Scientist: Which surface of the target, a YdhG-like domain-containing protein, does this nanobody cover?

The target sequence is: MEKEKGLETIDAYIAAFPANVQEKLEKLRAIIRQAEPDVKEKISYQMPTFTLYGKNLVHFAAFKKHIGFYPGASGIANFEEELSAFETSKGTVRFPLEEPIPLDLIGRIVRFRAEENRRKYG

The starting binder is: QVQLQESGGGLVQAGGSLRLSCAASGYTFSIDQMGWYRQAPGKEREFVAAISSDGITNYADSVKGRFTISRDNAKNTVYLQMNSLKPEDTAVYYCAATTLEGGLKIYWGQGTQVTVSS

Co-folded model of the target and the binder:
Amino acid sequence: MEKEKGLETIDAYIAAFPANVQEKLEKLRAIIRQAEPDVKEKISYQMPTFTLYGKNLVHFAAFKKHIGFYPGASGIANFEEELSAFETSKGTVRFPLEEPIPLDLIGRIVRFRAEENRRKYG
Amino acid sequence: QVQLQESGGGLVQAGGSLRLSCAASGYTFSIDQMGWYRQAPGKEREFVAAISSDGITNYADSVKGRFTISRDNAKNTVYLQMNSLKPEDTAVYYCAATTLEGGLKIYWGQGTQVTVSS
Repeated sequence: MEKEKGLETIDAYIAAFPANVQEKLEKLRAIIRQAEPDVKEKISYQMPTFTLYGKNLVHFAAFKKHIGFYPGASGIANFEEELSAFETSKGTVRFPLEEPIPLDLIGRIVRFRAEENRRKYG
Repeated sequence: QVQLQESGGGLVQAGGSLRLSCAASGYTFSIDQMGWYRQAPGKEREFVAAISSDGITNYADSVKGRFTISRDNAKNTVYLQMNSLKPEDTAVYYCAATTLEGGLKIYWGQGTQVTVSS
């Protein structure tokens, strides 16, 4: 049970951005839910968060010029070649707002992470 | 890791203003968001305001229009300007830093007391 009070939903988070950013965030949200329909949405420390079996799965956040996607270290490492066109770090990748969001790739990363959670916690 | 040092709390009359500061040190290049939370006695810690590394701000409805968060990236410092203070704003205010590299983590300051008298 979350004990902090603040932004309560991803809807509220997305509403704070310009319309073009909202559209991209909603597409990202939709592909995450499509890839794993059993995810639960929440806000953790004011960041959009998706969980599966009560454990963190992926996060995202919007910045002025990019969207940060956070599938964790395994999600980055196992898709390194396909993510080579994007700026990455250990558990993060940045998707420029000027370019299309790679929804099919994101969906595959989410499915991979969902299988990891299923094995560990399911 | 990340250490946070708050300052600027105190006692102020209703209608007054305070400015909180929070300086981050240590492994600060990975901080994605800084912000402020508050906790009154007997209540849950609640979100107040946050600012991303590139300046996107976010406020709780209860403080919108009265509080302003800002950031000085060169100093790794976040500020909370609190205007038109009300007794309901009385709380311990905690600075927070959120990192996303390597998974979502939050770091907390020790807290600074803000007391608003009527």

Colleague: It spans the target's N-terminal loop, the loops bearing Y45 and F63, and strand residues M47, H59 and Y70. Numbering runs sequentially along each chain, without an antibody scheme. All structures and outcomes here are computed predictions, untested by experiment.

Scientist: Each round alters the best binder so far, the incumbent. What do D32E in CDR1 and L100I in CDR3 do?

Colleague: The pair ranks better and is kept. The longer E32 reaches target F63 and hydrogen-bonds to target Y70, while I100 trades target M47 for T92. The pose shifts too, so neither swap earns sole credit.

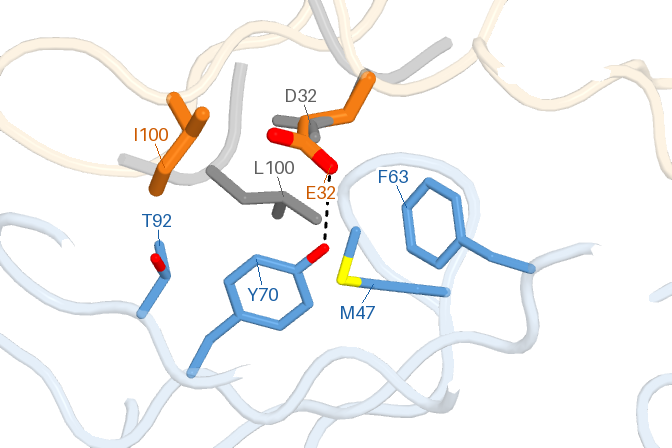
L100I and D32E beside target M47, F63, Y70 and T92, with old side chains gray, new ones orange and target residues blue. Throughout, dashed lines are the polar contacts of just the one model drawn; the text goes by what most predictions agree on, which may be fewer bonds.

Scientist: What about M34T with D54L, in CDR2?

Colleague: They rank far worse. Binder position 34 stays marginal. Leucine still meets target F63 and K64 but cannot make aspartate's hydrogen bond to the K64 backbone, a plausible cost. The pose also moves.

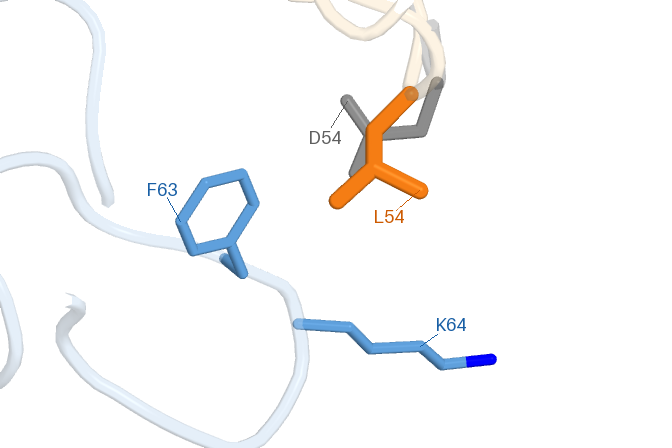
D54L near target F63 and K64, with the old binder laid onto the new pose.

Scientist: And E32D with K105L?

Colleague: Far worse again. The shorter D32 loses the bond to target Y70, and L105 gives up a faint touch on target Y45. Either could be responsible.

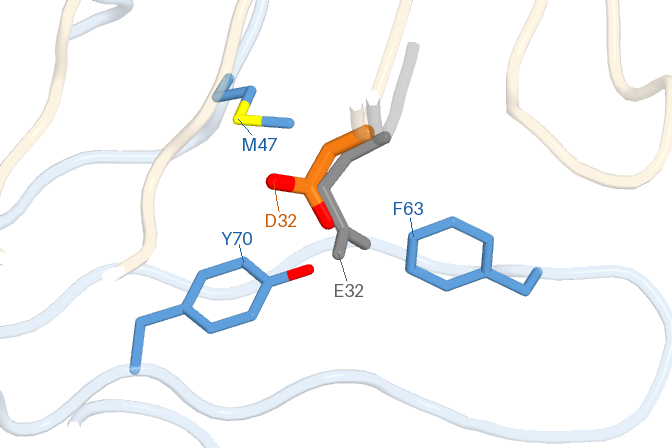
E32D beside target M47, F63 and Y70.

Scientist: How do T57I and L104M fare?

Colleague: The design ranks worse. M104 retains target Y45, M47, H59 and Y70, but binder positions 57 and 58 lose touch with target A16, which may matter.

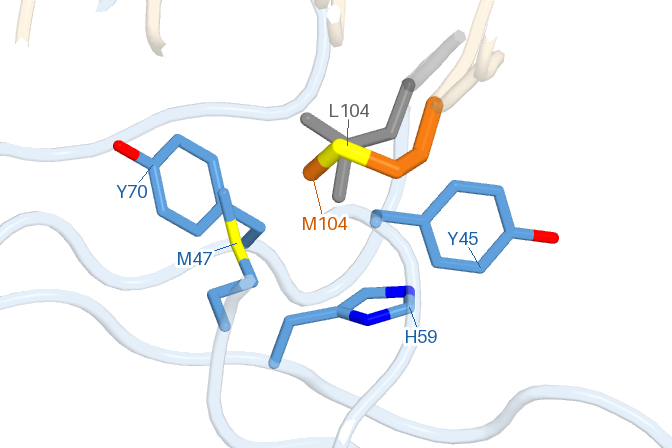
L104M among target Y45, M47, H59 and Y70.

Scientist: What happens with I56Q and K105A?

Colleague: That ranks worse. Polar Q56 keeps target F17 and F63 but loses K64 as the pose shifts, while A105 remains peripheral. Isoleucine may suit those aromatic rings better.

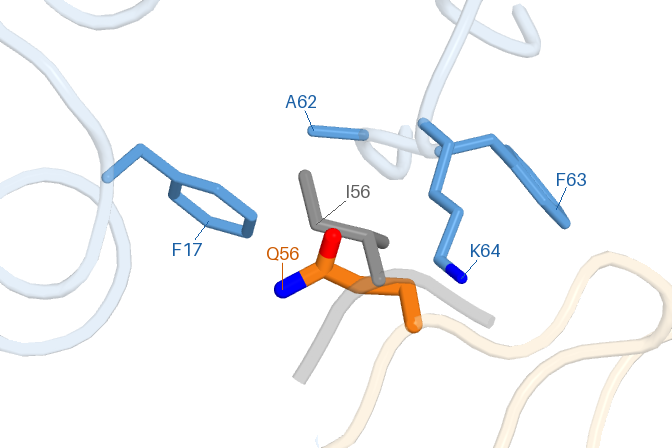
I56Q with target F17, A62, F63 and K64.

Scientist: Suppose N58F, L104I and I106L come together?

Colleague: They rank better, giving a new incumbent. Where N58 meets only target A16, F58 lies against target L7, Y13, A16 and F17, a hydrophobic patch that plausibly welcomes a ring. I104 loses target M47, and L106 adds target Q46 to Y45. Their contributions aren't separated.

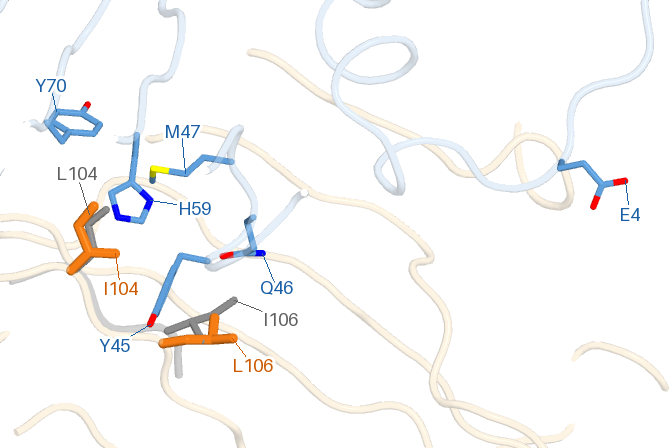
L104I and I106L near target Y45, Q46, M47, H59 and Y70.

Scientist: What of G35N in CDR1 and T98M in CDR3?

Colleague: These rank far worse. T98 hydrogen-bonds to target Q46 and the Y45 backbone. Methionine, lacking a hydroxyl, rests on target M47 instead, and the pose shifts. Losing those bonds probably hurts, though N35, which only grazes the target, also adds bulk.

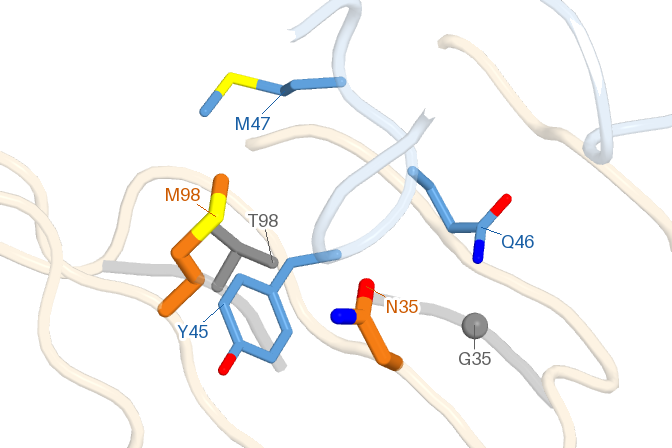
T98M and G35N beside target Y45, Q46 and M47.

Scientist: And I56L plus L106M?

Colleague: Worse than the incumbent. Both positions keep their target partners, so the contacts don't explain it.

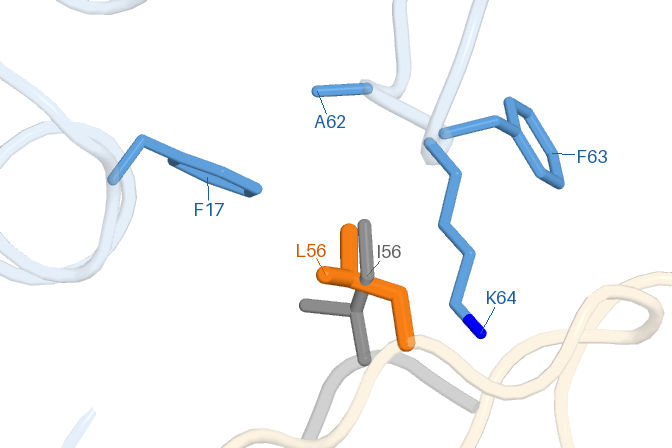
I56L near target F17, A62, F63 and K64.

Scientist: How about D54E, G55Y and G102E?

Colleague: The trio ranks worse, despite a new salt bridge from E102 to target K90. Y55 finds no stable partner, and the binder backbone at 54 loses its hydrogen bond to target K64. Perhaps the larger residues disturb this CDR2 turn.

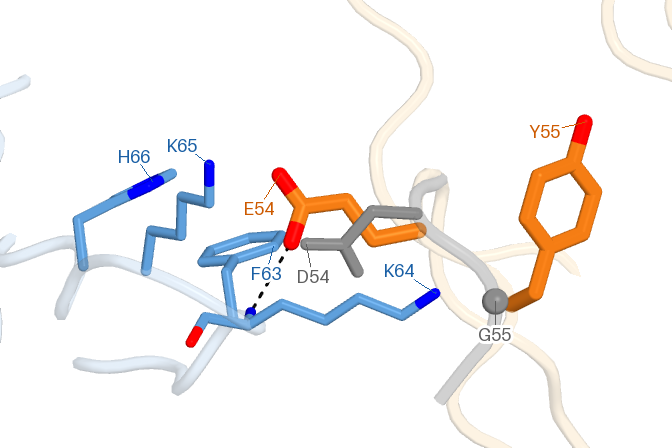
D54E and G55Y beside target F63, K64, K65 and H66.

Scientist: What comes of S53N, Y59W and I104Y?

Colleague: A far worse ranking. N53 and W59 only brush the target. Y104 contacts target M47 in place of Y70 in a shifted pose, suggesting that its ring fits awkwardly.

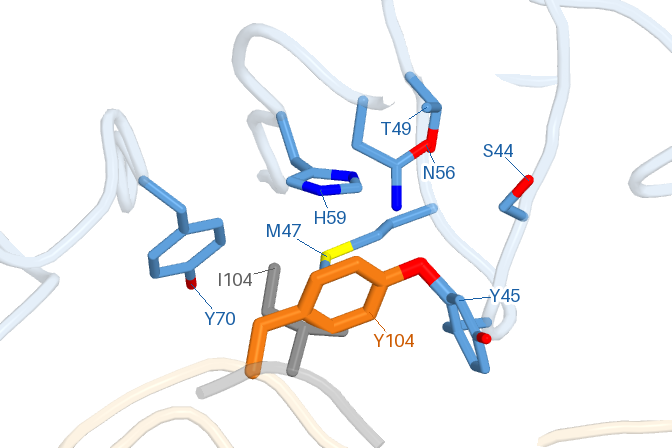
I104Y among target residues including Y45, M47, H59 and Y70.

Scientist: And S52Y with S53G, both in CDR2?

Colleague: They rank worse. Y52 gains hydrogen bonds to target Y13 and the Q46 backbone, while binder Q33 loses its bond to that backbone. G53 has no lasting contact and might loosen the loop, but the cause is unclear.

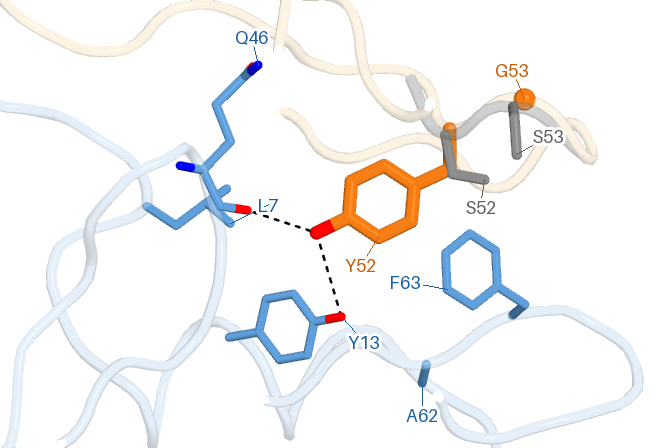
S52Y and S53G near target Y13, Q46 and F63.

Scientist: What about E32D with K105R?

Colleague: This ranks better and becomes the incumbent. The contacts offer little explanation: D32 surrenders a salt bridge to target R94 and most contact with F63, while R105, like lysine, just skims target Y45. Binder I104 does gain target M47. Since E32D also appears in a far worse design, its partner swap or background evidently matters.

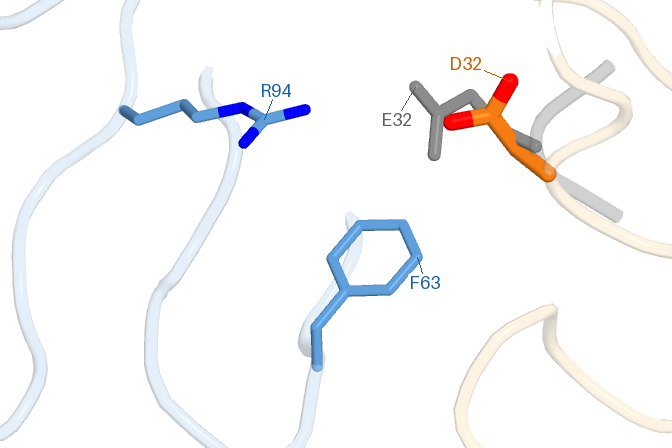
E32D beside target F63 and R94.

Scientist: How do F58Q and I100P do?

Colleague: Together they rank far worse. Q58 keeps target L7 and Y13 but drops A16 and F17, P100 exchanges target M47 for T92, and the pose moves. Uncovering the hydrophobic patch and constraining CDR3 could both contribute.

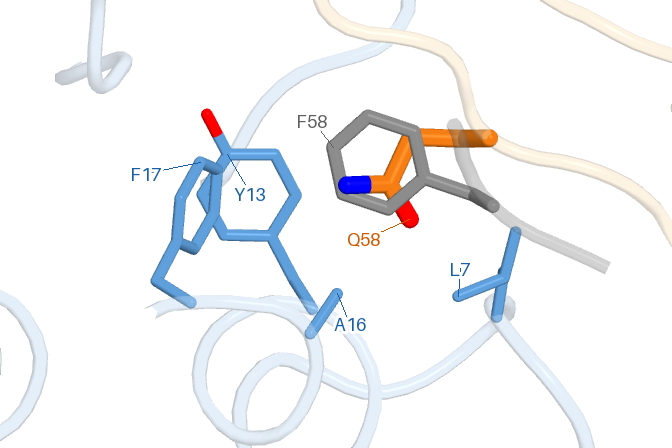
F58Q with target L7, Y13, A16 and F17.

Scientist: And D54Y, I56P and A96Q?

Colleague: They rank far worse, with no reliable binding arrangement predicted. In the incumbent, D54 and I56 hold target F63 and K64, and A96 hardly reaches target Q46. Added bulk or proline's rigidity might disrupt that fit.

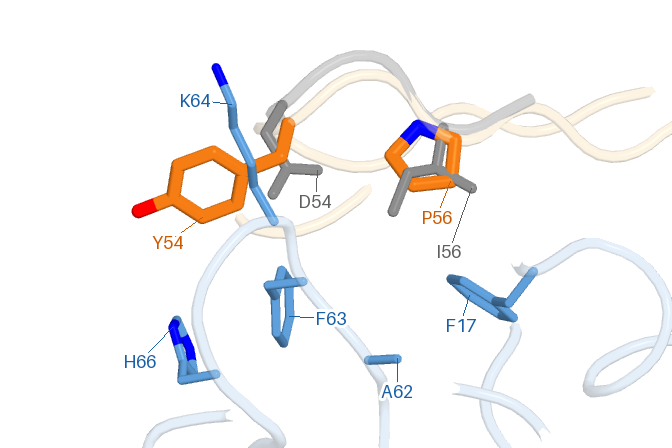
D54Y and I56P near target F17, F63 and K64.

Scientist: What do I104L and R105K give?

Colleague: A worse ranking. Both positions retain their target neighbours, leaving the preference for the incumbent's pair unexplained.

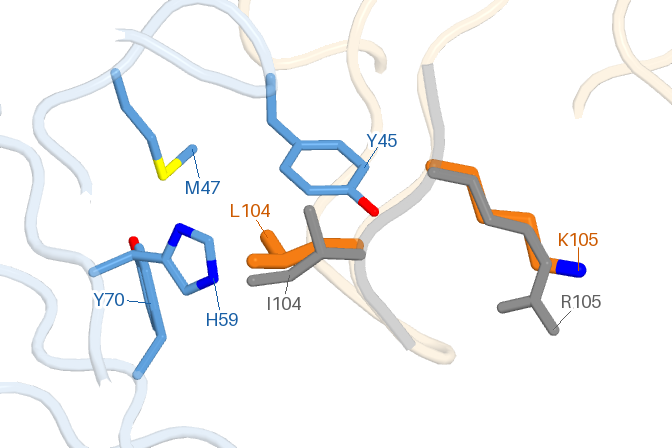
I104L and R105K beside target Y45, M47, H59 and Y70.

Scientist: What about G35Q and I100R?

Colleague: That design ranks far worse, and its placement is too uncertain to assign contacts. Arginine brings charge where I100 meets target M47 and Y70, and glutamine adds bulk near target Q46. Either might interfere.

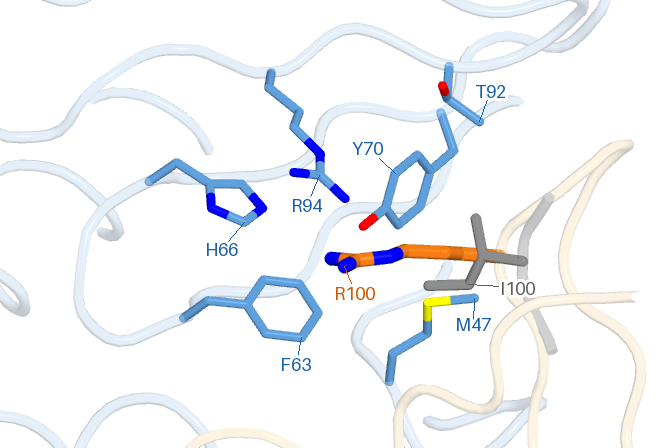
I100R near target M47, Y70, T92 and R94, with the variant laid onto the earlier design's pose.

Scientist: And I56D with T98K?

Colleague: Far worse, without a trustworthy pose. Charges replace a hydrophobic contact with target F17 and F63 and a compact hydrogen-bonding partner for target Y45 and Q46. Burying them would probably be costly.

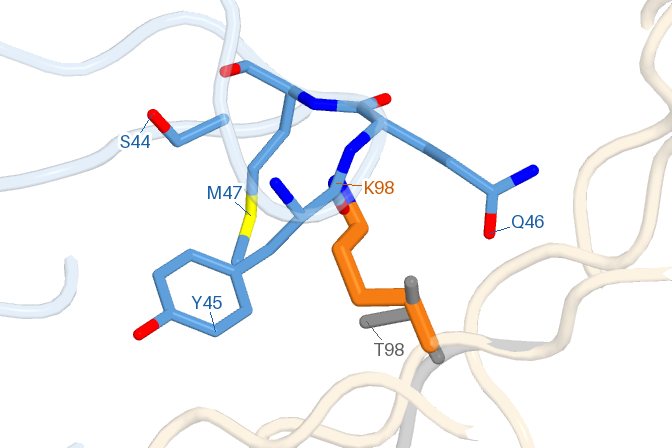
T98K near target S44, Y45, Q46 and M47, with the variant laid onto the earlier design's pose.

Scientist: How do D54N, F58T and L106S fare?

Colleague: They rank far worse, and no dependable pose emerges. N54 removes a charge beside target K64, while T58 and S106 offer less nonpolar surface to target Y13 and Y45, respectively. These are only possible causes.

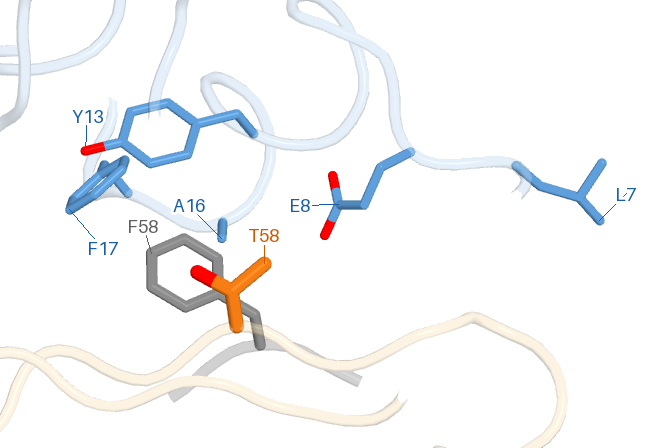
F58T with target L7, E8, Y13, A16 and F17.

Scientist: Which design is best overall?

Colleague: The incumbent from round twelve, which ranks far better than the start and has a confidently predicted interface. It carries N58F, L100I, L104I, K105R and I106L, with position 32 back to aspartate.

Its sequence is: QVQLQESGGGLVQAGGSLRLSCAASGYTFSIDQMGWYRQAPGKEREFVAAISSDGITFYADSVKGRFTISRDNAKNTVYLQMNSLKPEDTAVYYCAATTIEGGIRLYWGQGTQVTVSS

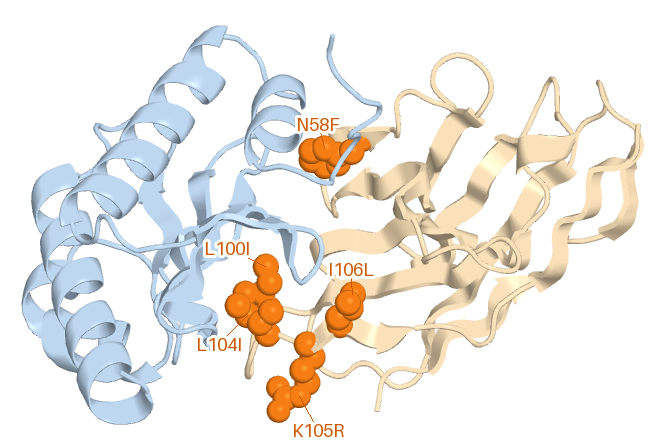
The whole final complex, with the target pale blue, the binder pale orange and side chains that differ from the start as orange spheres.

Scientist: So what does this target want from a binder?

Colleague: The predictions favor hydrophobic contacts alongside short hydrogen-bonding side chains, though grouped swaps leave individual roles inferred. In CDR2, that means aromatic F58 over target L7, Y13, A16 and F17, branched I56 against target F17 and F63, and D54 bonded to the target's K64 backbone.

In CDR3, they favor T98 bonded to target Y45 and Q46, with aliphatic I100, I104 and L106 covering the target surface around Y45, M47 and Y70, and R105 at the edge. They disfavor designs that put charge or polarity in those hydrophobic positions, enlarge 35, 54, 98 or 104, or place proline at 56 or 100.